# Redesigning a nanobody against ribosomal protein uL23

The target was large ribosomal subunit protein uL23 from Candidatus Woesearchaeota archaeon.

Target sequence, possibly a single domain: MNPYEILNFPKTTEKAIRIMDSENKLVFSVKRTAKKPEIKKAVETAFKVKVERVRTLITPQGEKKAYITLTKDTPAMDLASDLGIM

Starting nanobody, numbered sequentially along the chain: EVQLAESGGGLVEPGGSLRLSCAASGRTSGIIQMGWGRQAPGKQRELVATIFKGGKILYVDSVKGRFTISRDNAKNTVYLQMNSLKPEDTAVYYCNAVTTLGGGGEERSWGQGTQVTVSS

Here is the predicted structure of the unmutated complex.
Amino acid sequence: MNPYEILNFPKTTEKAIRIMDSENKLVFSVKRTAKKPEIKKAVETAFKVKVERVRTLITPQGEKKAYITLTKDTPAMDLASDLGIM
Amino acid sequence: EVQLAESGGGLVEPGGSLRLSCAASGRTSGIIQMGWGRQAPGKQRELVATIFKGGKILYVDSVKGRFTISRDNAKNTVYLQMNSLKPEDTAVYYCNAVTTLGGGGEERSWGQGTQVTVSS
């Protein structure tokens, strides 16, 4: 799997950071055409974590964002620290 | 703004090695990841290797075990050590960085590129 066909970069907005702790979610910019199962697999493969759920939206500017809920065993804050975004 | 300057490209025989360097300058404190992409003739640019600010590293499958990304934080420089080079690695290699913007957004910047040619 080439996760670069799916994942662009993690979002670092204040809102994205807040939901890491409160909802155990990471937010990524993803390829506009990426589908939820592809995003789940890319994150699990790239970061060796288990994903509970993926939700997506497309912003008015055309960016596709993925809200990636990790399982209880995988704190989002720990992955964010490994990425250096918190 | 971040400026990226690549070096280290060249012509090499199959099985050989090259080391690429990319120095970042400007507003480097906002960098959350740096890495390398490449574009072969007639193909779309692909990301090859990324090192995140926290030290996490990703590679595309085709280079795992052969390429190593590393960094020198004191010099704001990343390197790509390319071993066991194959003709299919022939491409222009581009350094890239993703930076945070003051308003909470992100921006990817690319360097000018350095040519790597593996001839058989």

Every structure and every change in binding described here came from computation, and none was checked by experiment.

## 1. K56I and G104A

The first candidate combined K56I in CDR2 with G104A in CDR3, and the pair was predicted to be advantageous. The binder's Lys56 had rested against target Phe47 and Leu83. Ile56 kept both neighbours and also reached target Asp82, and a branched hydrocarbon plausibly suited this largely nonpolar spot better than a flexible, charged chain. Ala104 only grazed target Thr13, where glycine had made no steady contact. Neither mutation was tested alone, and both were carried forward.

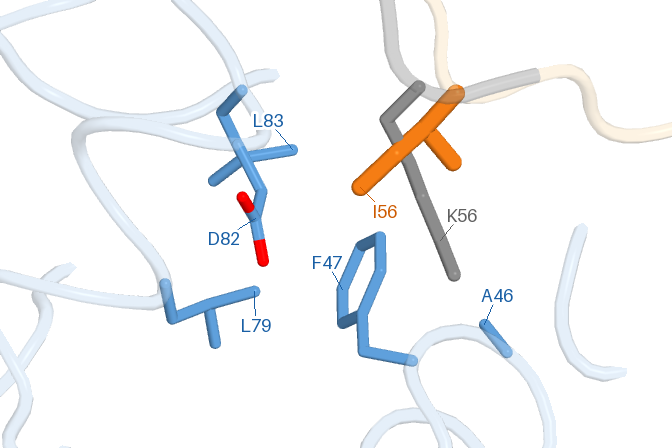
K56I is shown with the old side chain in gray, the new one in orange, and target residues including Phe47, Asp82 and Leu83 in blue. Each close-up shows one of several predicted models, with close polar atoms joined by dashes; the discussion ignores those that don't recur across predictions.

## 2. Y59L and E106S

Next came Y59L in CDR2 and E106S in CDR3, together predicted to be severely damaging. The binder's Glu106 had formed a salt bridge with target Lys11 and hydrogen bonds to both the backbone and side chain of target Thr12. Serine kept one bond to Thr12 and found the target's Pro10 backbone, but had no charge to offer the lysine. That loss seemed a likely contributor, although binder position 59, at the fringe of the interface, could not be excluded. The pair was dropped.

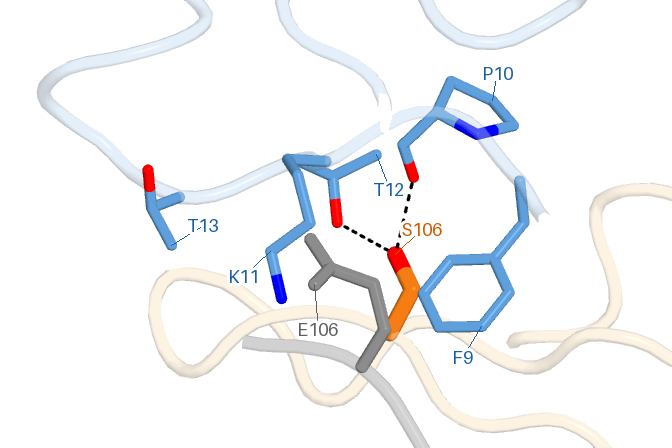
E106S is shown beside the target stretch from Phe9 to Thr13.

## 3. G103R and R108W

Two CDR3 mutations, G103R and R108W, were predicted to be tolerated, leaving the candidate about level with the best design so far. Each exchanged one interaction for another. Arg103 replaced a backbone hydrogen bond to target Glu14 with a salt bridge, while Trp108 gave up arginine's bond to the target's Asn8 backbone and leaned against target Phe9. The trades may have been even, or one may have offset the other. Neither was kept.

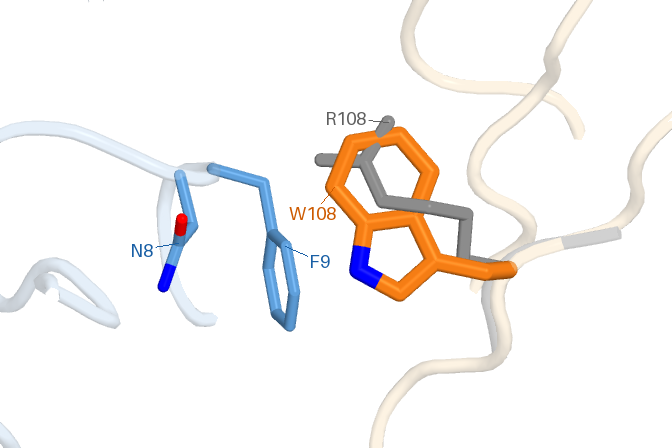
R108W is shown with target Asn8 and Phe9.

## 4. F52M and E106Q

Pairing F52M in CDR2 with E106Q was predicted to be highly damaging. No reliable bound arrangement emerged, so we had only the old contacts to reason from. The binder's Phe52 had sat among target Pro10, Phe47 and Leu83, and methionine replaced its rigid ring with a flexible chain. Glutamine removed the charge that had paired with target Lys11. Either loss could have mattered, and both mutations were discarded.

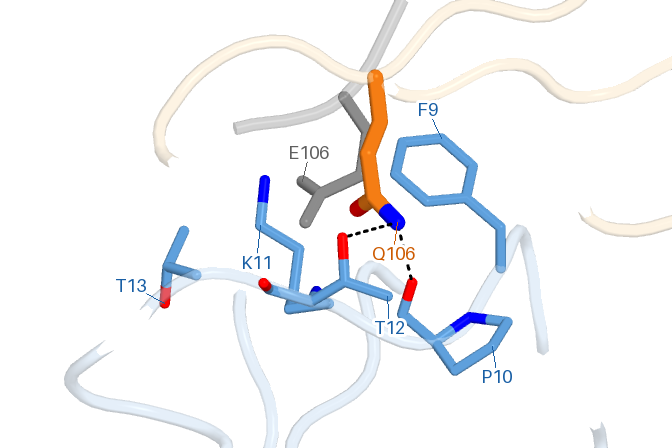
E106Q is shown near target Phe9, Lys11 and Thr12.

## 5. T50V and K53H

The CDR2 mutations T50V and K53H were predicted to be strongly damaging, and this candidate could not be placed on the target with confidence. The binder's Thr50 had hydrogen-bonded to target Tyr4 through both backbone and side chain, and valine offered a similar shape without the hydroxyl. Binder Lys53 had touched target Gly84 and shared a backbone bond with target Leu83. The blame could not be divided, and the best design so far stood.

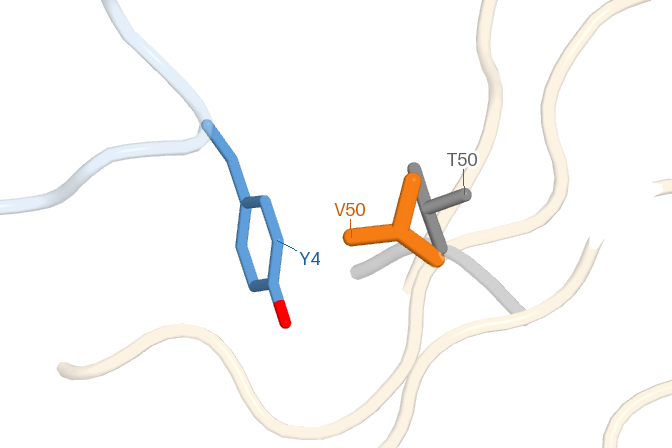
T50V is shown next to target Tyr4.

## 6. Q33L and T100D

With Q33L in CDR1 and T100D in CDR3, the change was predicted to be advantageous. Leu33 surrendered glutamine's hydrogen bond to the target's Asn8 backbone and only brushed target Phe9 and Pro10. Asp100 touched and hydrogen-bonded to target Thr12, just as threonine had. Elsewhere, binder Ile32 gained contact with that same threonine, and binder Val60 took over from Leu58 in resting against target Tyr4. These small shifts did not clearly explain the gain. Both mutations joined the best design so far.

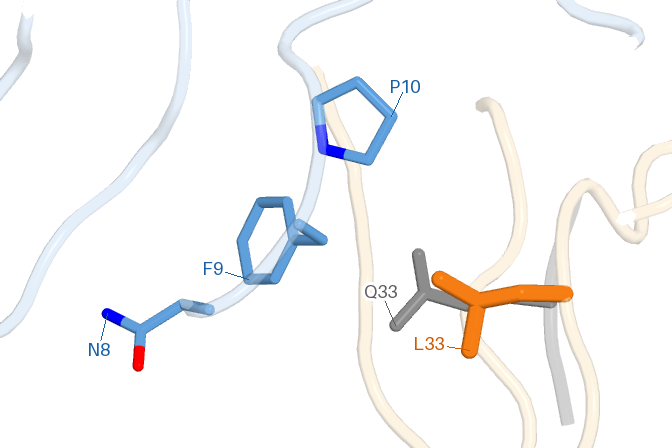
Q33L is shown with target Asn8, Phe9 and Pro10.

## 7. G54S

A single CDR2 mutation, G54S, was predicted to be severely damaging. The binder's Lys53 and Gly54 had each made a backbone-to-backbone hydrogen bond with target Leu83, and both bonds disappeared. Serine did touch Leu83 and bond to the target's Asp82 backbone, but apparently that was poor compensation. The loop may have needed glycine's small size or conformational freedom to present its backbone, and glycine stayed.

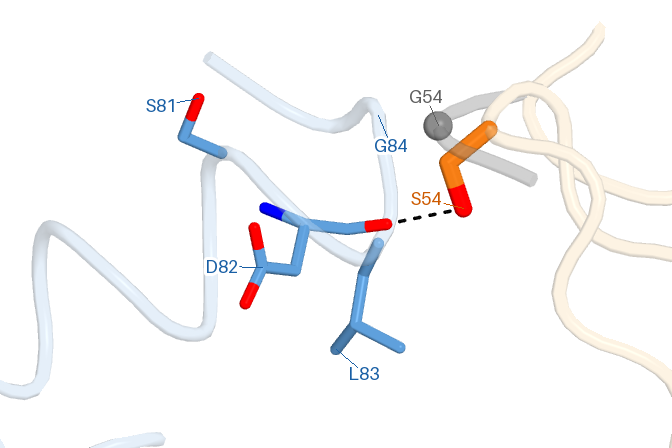
G54S is shown alongside target Ser81, Asp82, Leu83 and Gly84.

## 8. F52L

F52L on its own was predicted to be very damaging. The binder's phenylalanine had bridged target Pro10, Phe47 and Leu83, residues far apart in sequence, whereas leucine reached only Leu83. The neighbouring binder Lys53 also lost its backbone bond to that residue. Being hydrophobic was evidently insufficient here, and the site seemed to need the breadth of a ring. Phe52 was retained.

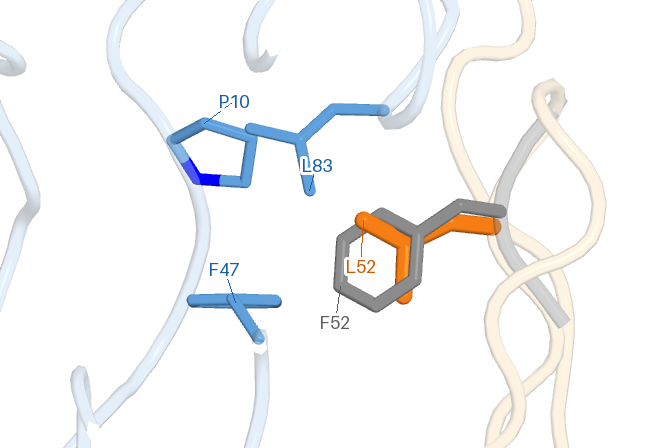
F52L is shown among target Pro10, Phe47 and Leu83.

## 9. Y59N and E106P

The combination of Y59N and E106P was predicted to be damaging. Pro106 still lay against target Phe9 and Lys11, but the salt bridge and the hydrogen bonds to target Thr12 were gone, as was the backbone bond between binder Gly103 and target Glu14. Asn59, like the tyrosine before it, merely skimmed target Tyr4. The lost polar contacts in CDR3 offered the likelier explanation, and neither mutation went forward.

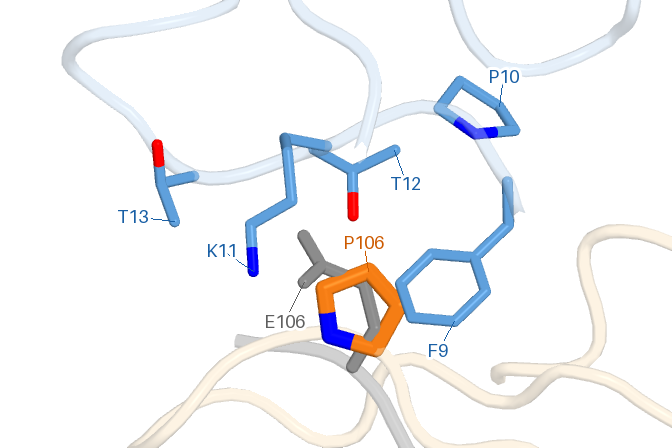
E106P is shown against target residues Phe9 through Thr13.

## 10. L58Y and Y59F

Adjacent CDR2 mutations, L58Y and Y59F, were predicted to be heavily damaging. The binder's Leu58 had touched target Ala46 while its backbone hydrogen-bonded to target Tyr4. Tyr58 lost both interactions, instead bonding to target Asn2 and lying against target Pro3 and Tyr4. Phe59 remained peripheral. Perhaps the larger residue at 58 pulled this strand out of position, though the pair did not isolate that effect. The candidate was set aside.

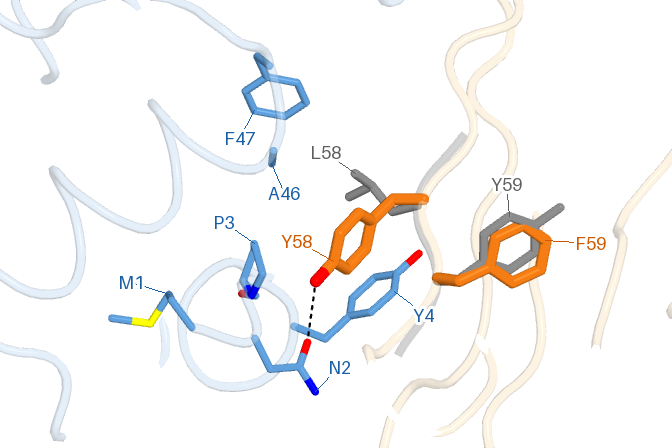
L58Y and Y59F are shown with target residues including Asn2, Pro3, Tyr4 and Ala46.

## 11. E106S

Tried alone, E106S was predicted to be damaging and was not adopted. Serine made hydrogen bonds with target Pro10 and Thr12, but the salt bridge to target Lys11 vanished, along with binder Gly103's bond to target Glu14. This supported a role for glutamate's charge and reach. The penalty was smaller than in candidate 2, hinting that Y59L had contributed there, although the two candidates had different parents.

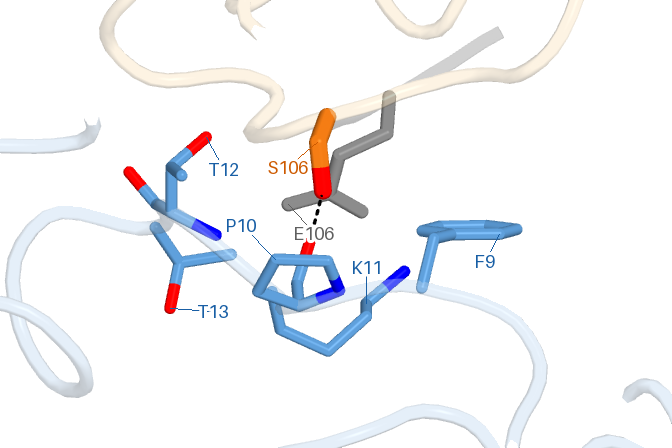
E106S is shown with target Phe9, Pro10, Lys11, Thr12 and Thr13.

## 12. L58F

The prediction for L58F was that it would be damaging. Phe58 touched target Tyr4, Ala46 and Phe47, a wider set of neighbours than leucine's side chain had, yet its backbone hydrogen bond to Tyr4 was lost. Binder Phe52 also parted from target Phe47, and binder Val60 from target Tyr4. The ring appeared to gain its contacts at the expense of existing ones, and leucine remained.

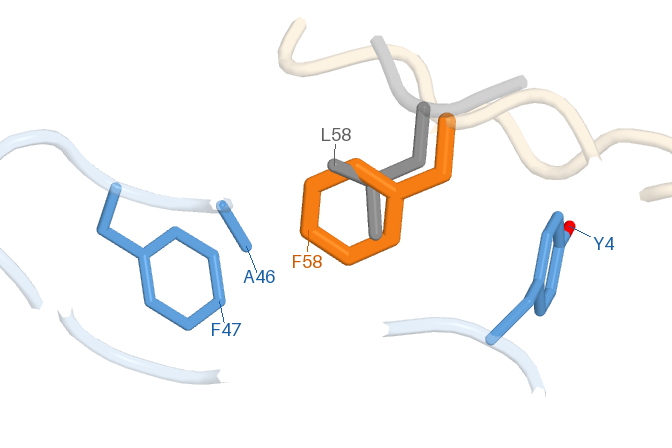
L58F is shown beside target Tyr4, Ala46 and Phe47.

## 13. F52L and V98F

F52L together with V98F in CDR3 was predicted to be severely damaging, and no dependable complex was obtained. The binder's Val98 had rested against target Phe9, where a bulky ring might have caused crowding. But F52L had already carried a large penalty alone, so we learned little about V98F. Both were left behind.

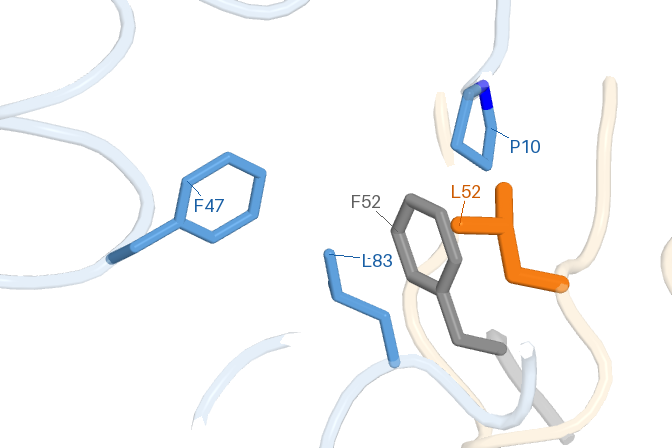
F52L is shown with target Pro10, Phe47 and Leu83.

## 14. M34A

M34A, in CDR1, was predicted to be advantageous. Neither methionine nor alanine made steady contact with the target, so the effect was presumably indirect. The one new contact came next door, where binder Leu33 settled against target Phe9. A smaller residue at 34 may have let the loop adjust, though the contacts could not establish that. This candidate became the best design so far.

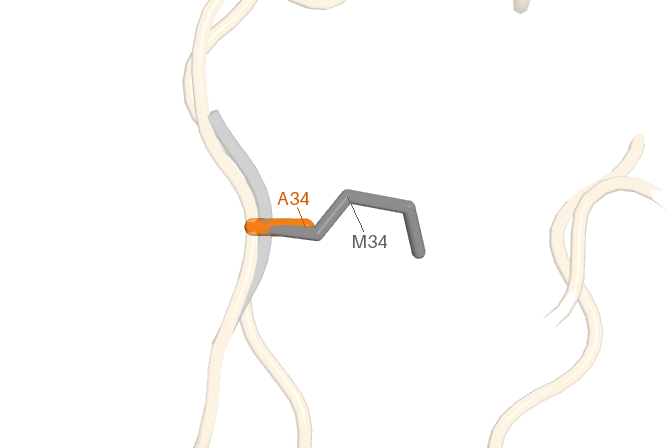
M34A is shown with no target residue close enough to be drawn.

## 15. L58I and R108L

Introduced together, L58I and R108L were predicted to be damaging. Ile58 preserved the backbone bond to target Tyr4, but its side chain left target Ala46 for Tyr4 and Phe47. Leu108 lost arginine's hydrogen bond to the target's Asn8 backbone and, unlike the earlier tryptophan, found no lasting contact in return. Binder Lys53 also slipped away from target Gly84. Either mutation could have been responsible, and neither was retained.

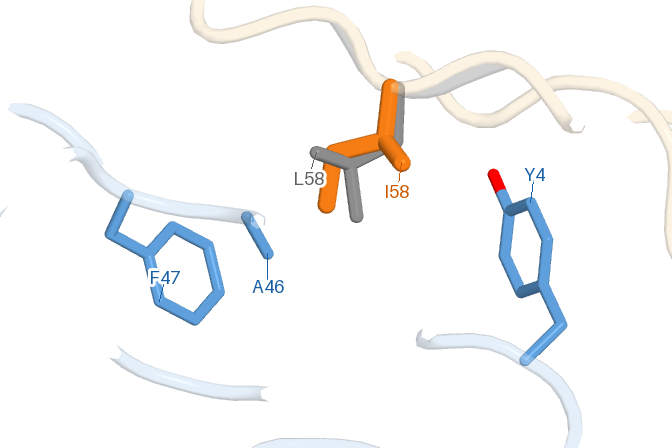
L58I is shown near target Tyr4, Ala46 and Phe47.

## 16. V98T

V98T was predicted to be strongly damaging. Threonine, nearly the same shape as valine, still touched target Phe9, and the modest shifts elsewhere, including binder Ile32 leaving target Thr12, did not readily explain so large an effect. Chemistry suggested a reason: a hydroxyl beside that aromatic ring may have had to shed water without gaining a hydrogen-bond partner. Valine was kept.

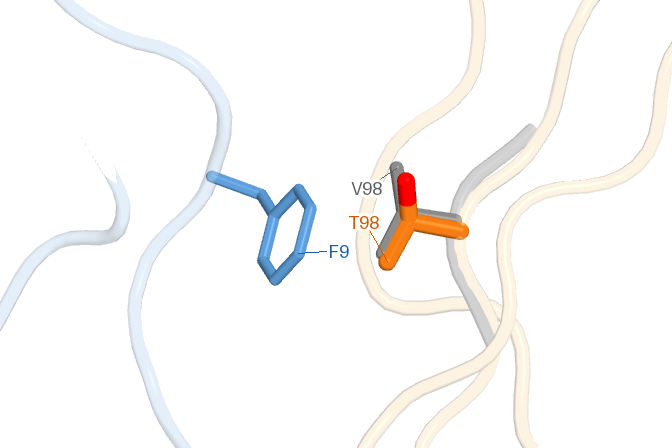
V98T is shown next to target Phe9.

## 17. I32N

In CDR1, I32N was predicted to be highly damaging, and the candidate's position on the target was too uncertain to interpret. The binder's Ile32 had nestled among target Pro10, Thr12 and Ile85. A polar amide was probably a poor substitute for hydrocarbon in that mostly nonpolar setting. The best design so far was unchanged.

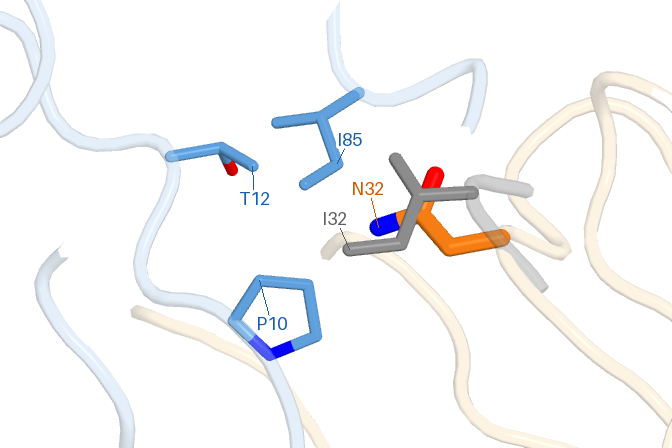
I32N is shown among target Pro10, Thr12 and Ile85.

## 18. F52Y and A104L

F52Y and A104L were predicted to be tolerated, with no clear gain or loss. Tyr52 maintained the contacts with target Pro10, Phe47 and Leu83, and Leu104, like alanine, only grazed target Thr13. Set beside the leucine and methionine candidates, this strengthened the inference that binder position 52 needed an aromatic ring. The pair was not carried forward.

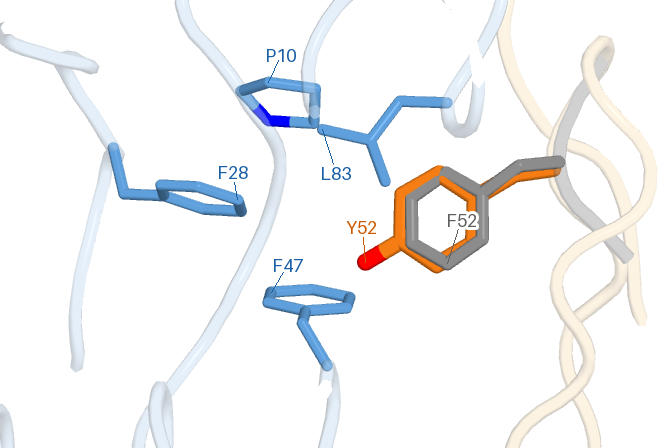
F52Y is shown with target Pro10, Phe28, Phe47 and Leu83.

## 19. I32V and T50L

Combining I32V with T50L was predicted to be severely damaging. The shorter Val32 held on to target Ile85 but no longer reached target Pro10 or Thr12. Leu50 still lay against target Tyr4 and kept the backbone bond, but lacked threonine's side-chain hydrogen bond. Each mutation removed something plausibly useful, and their effects could not be separated. Both were rejected.

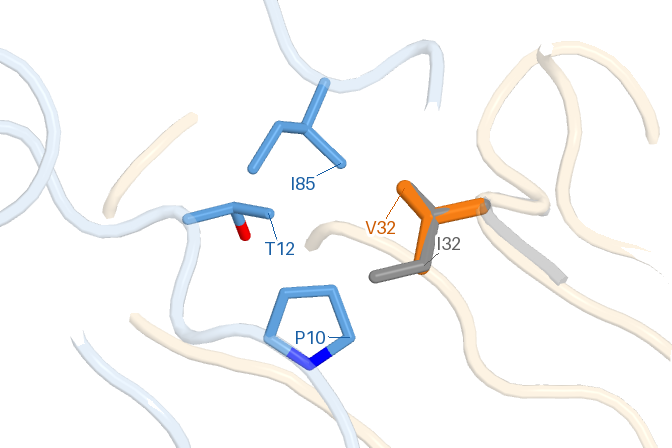
I32V is shown beside target Pro10, Thr12 and Ile85.

## The final design and what the target favored

The best design overall was candidate 14, carrying Q33L, M34A, K56I, T100D and G104A. Together these mutations were predicted to be strongly advantageous over the starting nanobody, and the interface was modelled with confidence.

Final sequence: EVQLAESGGGLVEPGGSLRLSCAASGRTSGIILAGWGRQAPGKQRELVATIFKGGIILYVDSVKGRFTISRDNAKNTVYLQMNSLKPEDTAVYYCNAVTDLGGAGEERSWGQGTQVTVSS

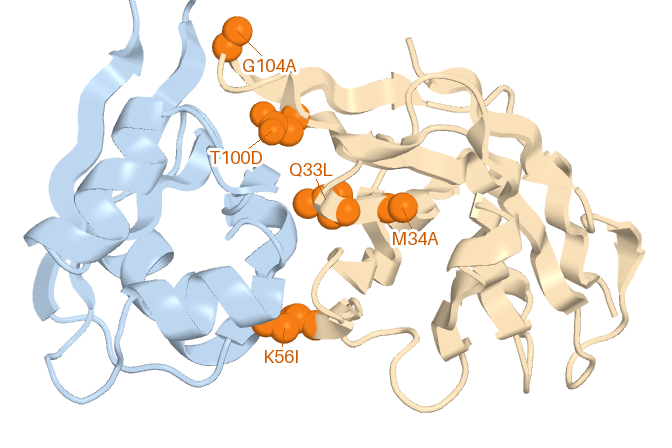
The whole final complex is shown with the target in pale blue, the binder in pale orange, and the side chains that differ from the start as orange spheres.

So what did this target want from a binder? The predictions favored well-fitted nonpolar side chains: an aromatic ring at binder position 52 spanning target Pro10, Phe47 and Leu83, isoleucine at 32 reaching target Pro10 and Ile85, and valine at 98 against target Phe9.

Around these, they favored specific polar contacts. Binder Glu106 paired with target Lys11 and Thr12, and glycine at 54 appeared to let the CDR2 backbone meet target Leu83. Binder Thr50 and the Leu58 backbone held target Tyr4, although position 50 was only ever changed alongside another. The binder's Ile56 with Ala104, and Leu33 with Asp100, were favored as pairs, while Ala34 helped without steady target contact.

The predictions argued against polar residues at binder positions 32 and 98, against losing the ring at 52 or the charge at 106, and against adding a side chain at 54 or an aromatic ring at 58. At those last two positions, new contacts did not make up for the predicted disruption of the backbone hydrogen bonds already in place.